# Nanobody mutations at a helical site on a tetratricopeptide repeat protein

Target sequence: MPNLTEQKRKANELRKAGNCKEALLLYRNLWKETGDKFDGAGFLHCLRKLELFDEAIVLADELIVKYPNFQNAFFVLIDSNYS

Starting nanobody: QVQLQESGGGLVQAGSSLRLACAATGSTSGISRLGWYRQAPGKQRGMVAIIFFFGTETYADSVKGRFTISRDNAKNTVYLQMNSLKPEDTATYYCHARSIRLVNGIVIEDDYWGQGTQVTVSS

In silico complex, binder last:
């Protein structure tokens, strides 16, 4: 398995290339292993792009607890009302 | 509705270990976090440990390195392994669950609490 730094690089490249399906698999593991807010933001981005809104609002709640000033998580809760 | 039942509390001497369990039953879909809070007489209820749906964990500073939260998803049960117990860990320990769901574009949030289990640590 690649180390976490390599997983972050690959996840970011896949996300930026529009391949959120593959990026999501990496971000899910990264979030679990690191709890880093940028890994969480990438995870949330991919969930939203794939329209996995039930998981997205659960992750947003987790992000709000861990990073109370994380405004993107709050916007996911609002945007889910438009689905 | 989610029902929470704690078990595993007791009276132990300082330095001992205990393992608390909390079984969640009922409508458990959408549970975003499960955790343990504690309250000693004359104090406010405080967070001890939380395990989140996606597997990350958060601990109070006072218990880091001594307590470990874990989860058995097949049983909908969360555990708190408490090692190196101190008299200041004496409290009623409450299980907590937060549910968050999306229904017709509306976010529904609920909090559920167990009845509490007493942990008493003598010196």
């Amino acid at each position: 398995m690649p180390n976490l730094t390599e997983q972050k690089r690959k996840a970011n490249e896949l996300r930026k290339a529009g391949n959120c399906k593959e990026a999501l698999l990496l971000y899910r593991n990264l979030w679990k292993e690191t709890g880093d807010k940028f890994d969480g933001a990438g995870f949330l981005h991919c969930l939203r792009k794939l329209e996995l809104f039930d998981e997205a609002i659960v992750l947003a709640d987790e992000l709000i607890v861990k990073y109370p000033n994380f405004q993107n998580a709050f916007f996911v809760l609002i945007d889910s009302n438009y689905s | 509705q989610v029902q929470l039942q704690e078990s595993g509390g007791g009276l132990v001497q300082a330095g001992s270990s205990l393992r608390l369990a909390c079984a969640a039953t009922g409508s458990t879909s959408g549970i975003s976090r499960l955790g343990w809070y504690r309250q000693a007489p004359g104090k406010q209820r405080g967070m001890v440990a939380i395990i989140f749906f996606f597997g990350t964990e958060t601990y109070a500073d006072s218990v880091k390195g001594r307590f470990t939260i874990s989860r058995d998803n097949a049983k909908n049960t969360v555990y708190l392994q408490m090692n190196s117990l101190k008299p200041e860990d004496t409290a009623t320990y409450y299980c907590h669950a937060r549910s968050i769901r999306l229904v017709n574009g509306i976010v529904i949030e609920d909090d559920y609490w167990g009845q509490g289990t007493q942990v008493t640590v003598s010196s």

The target was a tetratricopeptide repeat group 5 domain-containing protein from a marine sediment metagenome, possibly a single domain of it. The binder was a 123-residue nanobody, and both chains are numbered sequentially, not by an antibody scheme. All structures and binding outcomes here were computed, not measured.

The site was mostly helical, mixing hydrophobic target residues (Trp31, Phe43, Ile57, Val58, Leu59, Val65) with acidic ones (Asp54, Glu55, Asp61, Glu62) and Lys66. In the starting model, the nanobody's CDR1 met Asp61, CDR2 lay over the surface around Val58, Glu62 and Lys66, and CDR3 covered Ile57.

## Phenylalanine 53 to histidine, leucine 102 to arginine

The first variant changed binder phenylalanine 53 to histidine and leucine 102 to arginine, and it ranked better than the start. His53 in CDR2 rested against target Val58, as phenylalanine had. Arg102 in CDR3 preserved leucine's contacts with target Phe53 and Ile57 and added a salt bridge to Asp54. That charge pair was a plausible source of the gain, although neither mutation was tested alone. Both were carried forward.

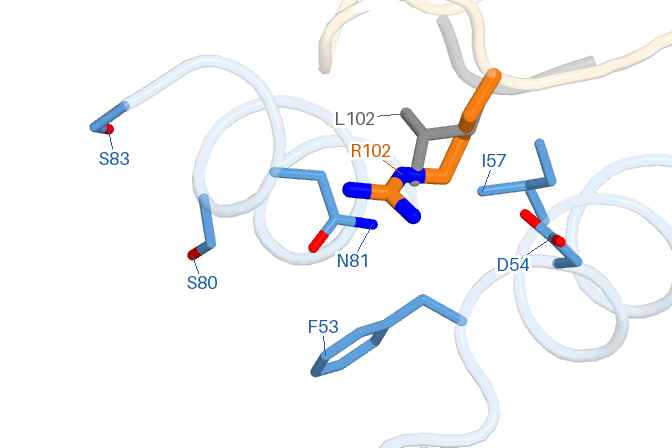
Leucine 102 to arginine, with the old side chain in gray, the new one in orange, and target residues including Phe53, Asp54 and Ile57 in blue. Only one of the repeated predictions is pictured each time, with dashes for its possible hydrogen bonds; the text counts only contacts that most of the models share.

## Glycine 30 to isoleucine, serine 32 to methionine, isoleucine 100 to leucine

Mutating glycine 30 to isoleucine, serine 32 to methionine and isoleucine 100 to leucine had a positive predicted effect. In CDR1, Ile30 only grazed the target, while Met32 gave up serine's hydrogen bond to Asp61 and lay across both Val58 and Asp61. Leu100 in CDR3 touched target Asp54 and Ile57, where isoleucine had touched Ile57, Val58 and Asp61.

CDR2 also gained contacts with target Trp31 and Glu62, while binder Arg98 lost its salt bridge and Arg102 its nonpolar contacts. Better overall packing may have outweighed those losses, but no single mutation could be credited. All three joined the running best.

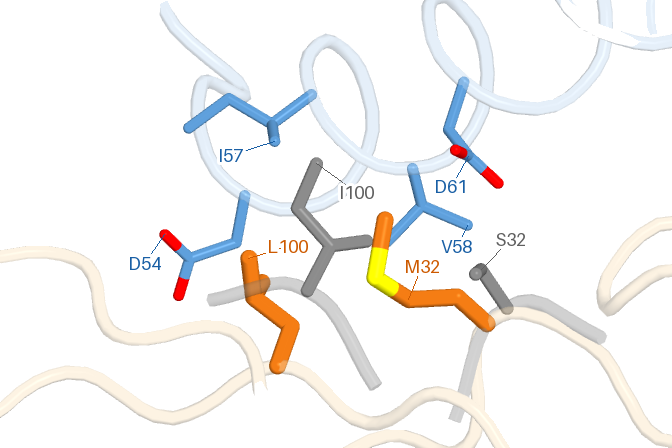
Isoleucine 100 to leucine and serine 32 to methionine, with target Asp54, Ile57, Val58 and Asp61.

## Phenylalanine 54 to tyrosine, leucine 100 to arginine

With phenylalanine 54 changed to tyrosine and leucine 100 to arginine, the variant ranked far worse. Phe54 in CDR2 had nestled among target Trp31, Phe43, Glu55, Val58, Leu59 and Glu62. Tyrosine hydrogen-bonded to the Glu55 backbone but no longer packed against that residue or Trp31. Arg100 formed a salt bridge with target Asp54, but both it and binder Val107 lost contact with Ile57. The new polar bonds apparently did not repay the lost packing.

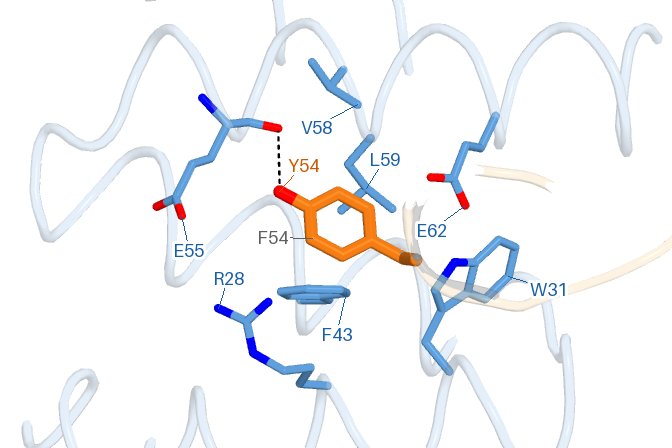
Phenylalanine 54 to tyrosine, among target residues including Trp31, Phe43, Glu55 and Leu59.

## Phenylalanine 52 to tyrosine, phenylalanine 54 to leucine, leucine 100 to asparagine

Changing phenylalanine 52 to tyrosine, phenylalanine 54 to leucine and leucine 100 to asparagine had a strongly negative predicted effect. Phe52 in CDR2 had lain against target Glu62, Val65 and Lys66, so this variant altered three hydrophobic contact residues at once. It could not be placed reliably on the target, leaving its contacts unknown.

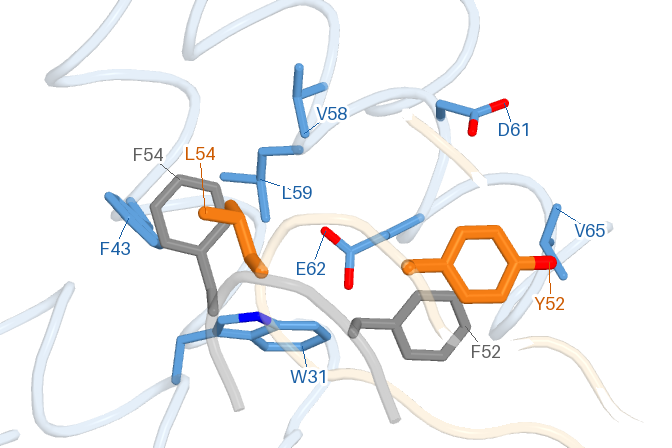
Phenylalanine 54 to leucine and phenylalanine 52 to tyrosine, with target residues including Phe43, Val58, Glu62 and Val65.

## Phenylalanine 54 to arginine

The single mutation of phenylalanine 54 to arginine ranked far worse. No dependable binding geometry emerged, but the loss could be traced to this position. A flexible, charged side chain probably made a poor substitute for a ring against target Phe43, Val58 and Leu59, despite the nearby glutamates.

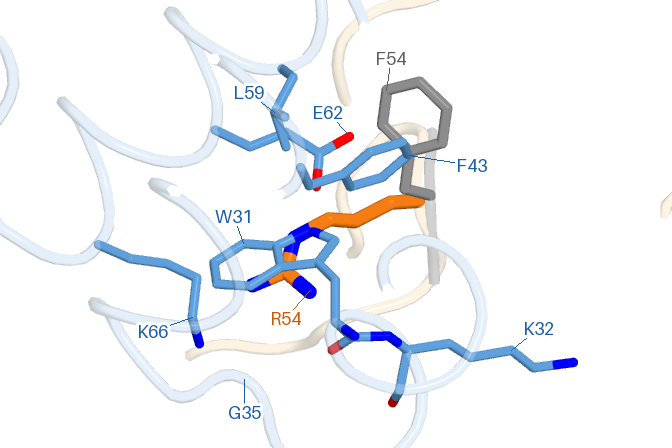
Phenylalanine 54 to arginine, with the variant laid onto the earlier design's pose near target Trp31, Phe43, Leu59 and Glu62.

## Arginine 33 to lysine

Replacing arginine 33 with lysine left the ranking about the same. Arg33 in CDR1 had formed a salt bridge with target Asp61, whereas lysine found no stable partner. Elsewhere, binder Ile30 settled against target Asp54 and Val58, and several CDR2 contacts shifted. The salt bridge therefore seemed dispensable, or its loss was offset. The running best retained Arg33.

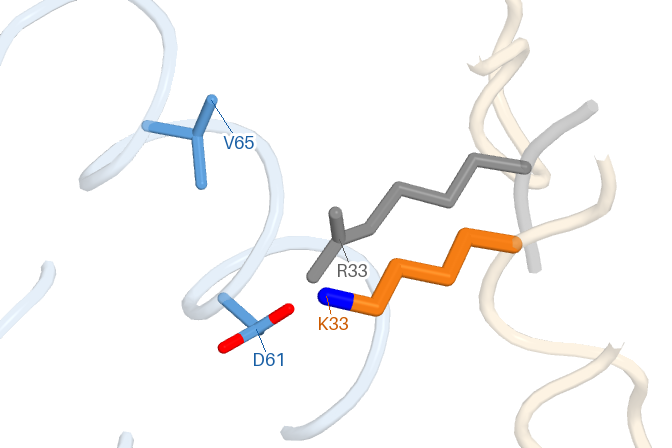
Arginine 33 to lysine, beside target Asp61 and Val65.

## Phenylalanine 54 to leucine, arginine 98 to aspartate

For phenylalanine 54 to leucine combined with arginine 98 to aspartate, the predicted effect was strongly negative. The modelled complex was too uncertain to interpret. Leucine removed the aromatic ring, and aspartate put a negative charge where Arg98 in CDR3 had lightly touched target Asp61. Either could have been costly.

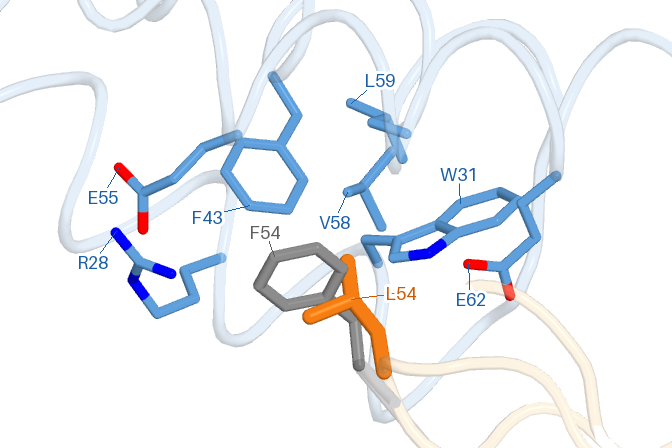
Phenylalanine 54 to leucine, with target residues including Trp31, Phe43, Val58 and Leu59.

## Leucine 100 to valine

Shortening leucine 100 to valine made the design rank far worse. Leucine had pressed against target Asp54 and Ile57, while valine only brushed Ile57 and Val58. Hydrophobic character alone seemed insufficient here, probably because the shorter, beta-branched side chain lacked the reach.

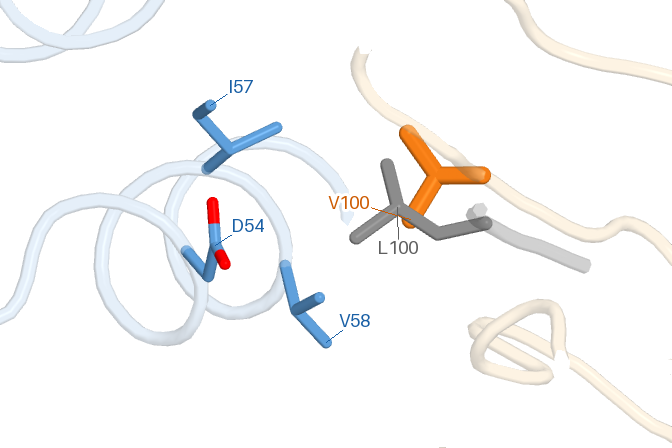
Leucine 100 to valine, near target Asp54, Ile57 and Val58.

## Phenylalanine 52 to tyrosine, leucine 100 to arginine

A variant taking phenylalanine 52 to tyrosine and leucine 100 to arginine ranked far worse than the running best. Tyr52 stayed on target Glu62 and Val65 but lost Lys66. Arg100 touched Ile57, this time without a salt bridge to Asp54. Binder Phe54 also lost packing against target Trp31 and Glu62, although Ile30 and Thr56 of the binder gained contacts. Disturbed CDR2 seating may have contributed, but the two mutations' effects could not be separated.

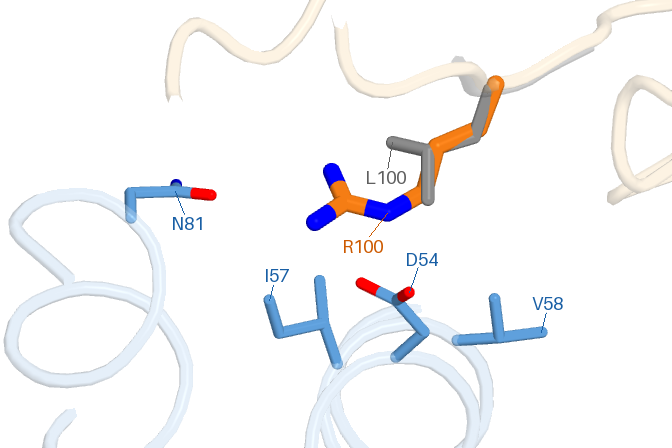
Leucine 100 to arginine, with the old binder laid onto the new pose beside target Asp54, Ile57, Val58 and Asn81.

## Leucine 100 to glutamate

Mutating leucine 100 to glutamate had a large negative predicted effect. Glu100 still reached target Ile57, but its carboxylate sat close to that of Asp54, making charge repulsion a likely cause. Elsewhere, binder Phe54 lost contact with target Trp31, and binder Ile30 gained contact with Val58.

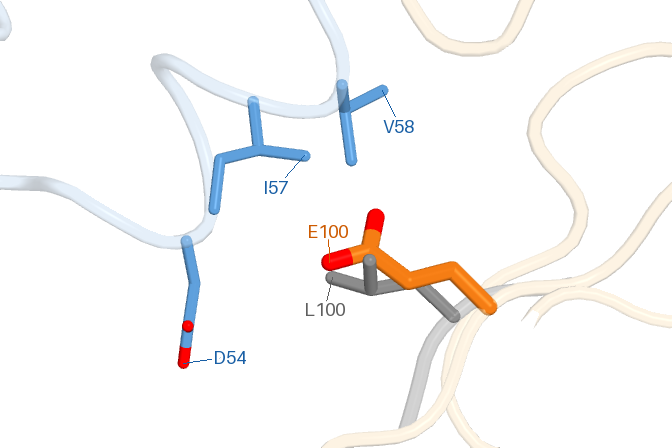
Leucine 100 to glutamate, next to target Asp54, Ile57 and Val58.

## Threonine 56 to asparagine

The change of threonine 56 to asparagine in CDR2 ranked better. Threonine had leaned on target Trp31 and Lys66. Asparagine instead hydrogen-bonded to Lys66 and to the backbone of Trp31 and Lys32, and binder Arg33 gained contact with target Val65. An amide can both donate and accept hydrogen bonds, which probably suited this polar part of the site. Asn56 entered the running best.

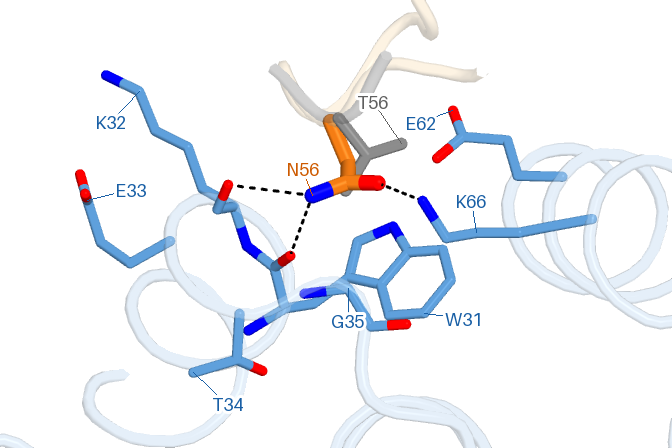
Threonine 56 to asparagine, with target residues including Trp31, Lys32 and Lys66.

## Phenylalanine 52 to tyrosine, phenylalanine 54 to tryptophan

Together, phenylalanine 52 to tyrosine and phenylalanine 54 to tryptophan had a strongly negative predicted effect. Tyr52 again lost target Lys66. Trp54 extended to target Arg28 but gave up both packing and a backbone hydrogen bond with Glu62. Hydrogen bonds from binder His53 to Glu62 and from binder Asn56 to Lys32 also disappeared, suggesting that the bulkier side chains displaced the loop.

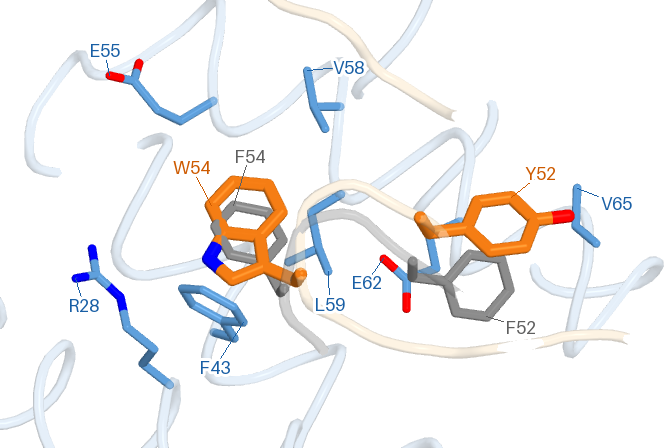
Phenylalanine 54 to tryptophan and phenylalanine 52 to tyrosine, with target residues including Arg28, Phe43, Glu62 and Val65.

## Glutamate 57 to threonine

For glutamate 57 to threonine, the predicted effect was roughly neutral. This CDR2 position bonded to target Lys66 through its backbone both before and after, which probably explained why the side chain mattered little. The running best kept Glu57.

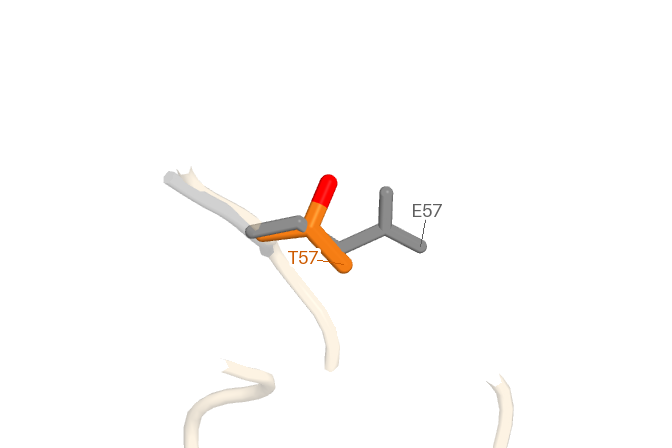
Glutamate 57 to threonine, with no target residue close enough to be drawn.

## Phenylalanine 54 to aspartate, glutamate 109 to histidine

Pairing phenylalanine 54 to aspartate with glutamate 109 to histidine gave a variant that ranked far worse. It yielded no trustworthy pose. Glu109 in CDR3 had sat near the like-charged target Asp61, so replacing it might have eased repulsion. Any such benefit was probably overwhelmed by putting a small acid at position 54, against a hydrophobic patch flanked by target Glu55 and Glu62.

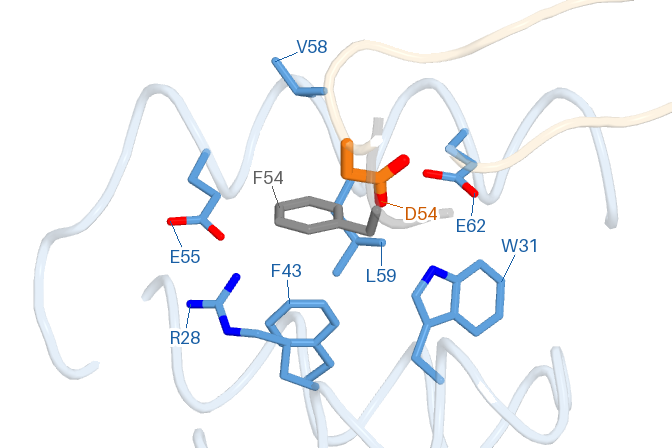
Phenylalanine 54 to aspartate, among target residues including Phe43, Glu55, Leu59 and Glu62.

## Asparagine 56 to leucine, arginine 102 to glutamine

When asparagine 56 went to leucine and arginine 102 to glutamine, the predicted effect was strongly negative. Leu56 contacted target Glu62 and Lys66 and made a backbone hydrogen bond to Glu62, but the amide's bonds were gone. Gln102 still met target Asp54, with a hydrogen bond replacing the salt bridge. Binder Phe52 and Glu57 also lost their hold on Lys66. Either mutation could have driven the decline.

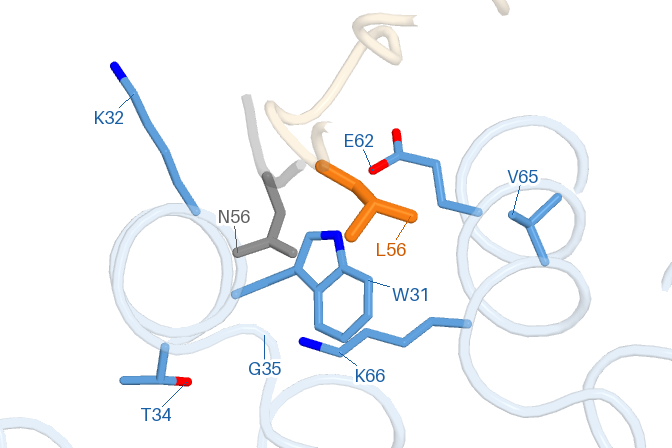
Asparagine 56 to leucine, with target residues including Trp31, Lys32, Glu62 and Lys66.

## Isoleucine 30 to lysine, phenylalanine 52 to histidine, asparagine 56 to threonine

The combination of isoleucine 30 to lysine, phenylalanine 52 to histidine and asparagine 56 to threonine ranked far worse. Lys30 made no lasting contact where isoleucine had skimmed target Val58, and His52 lost target Lys66. Thr56 returned to Trp31 and Lys66 and hydrogen-bonded to Glu62, but lacked asparagine's bonds to the target backbone. Undoing the earlier gain likely explained part of the drop.

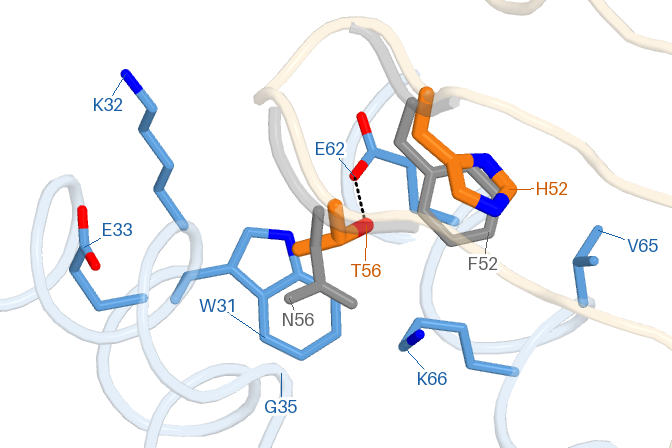
Asparagine 56 to threonine and phenylalanine 52 to histidine, with target residues including Trp31, Glu62, Val65 and Lys66.

## The final design and what the target favored

The overall best was the variant that introduced Asn56, which also carried Ile30, Met32, His53, Leu100 and Arg102. It ranked far better than the start, and its interface was predicted with confidence.

Final nanobody: QVQLQESGGGLVQAGSSLRLACAATGSTSIIMRLGWYRQAPGKQRGMVAIIFHFGNETYADSVKGRFTISRDNAKNTVYLQMNSLKPEDTATYYCHARSLRRVNGIVIEDDYWGQGTQVTVSS

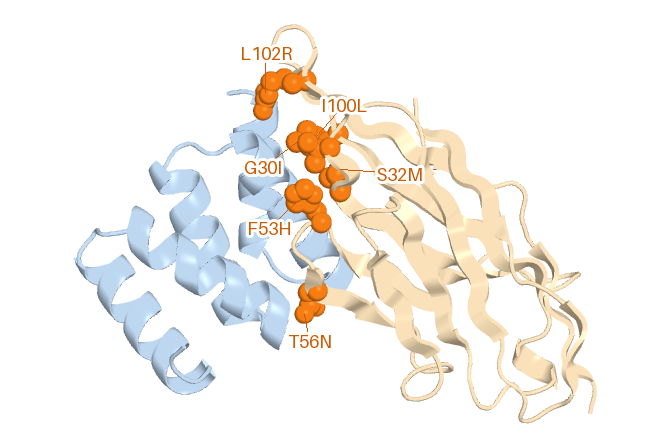
The whole final complex, with the target in pale blue, the binder in pale orange and side chains that differ from the start as orange spheres.

The predictions favored an interface built around CDR2. Binder Phe54 covered target Phe43, Val58 and Leu59, Phe52 lay along Glu62, Val65 and Lys66, and the Asn56 amide bonded to the target backbone. Every variant replacing either phenylalanine ranked far worse, although position 52 was never changed alone and position 54 only to arginine.

In CDR3, they favored leucine at position 100, long enough to reach target Ile57. Binder Arg102 opposite target Asp54 and binder Met32 over Val58 and Asp61 also belonged to improved variants, though always alongside other mutations. Binder positions 33 and 57 tolerated the substitutions tried.

The predictions argued against charge at binder position 54, a shorter or acidic side chain at 100, and giving up the amide at 56. Despite the site's acidity, they did not reward trading the hydrophobic side chains at 54 or 100 for positive charge.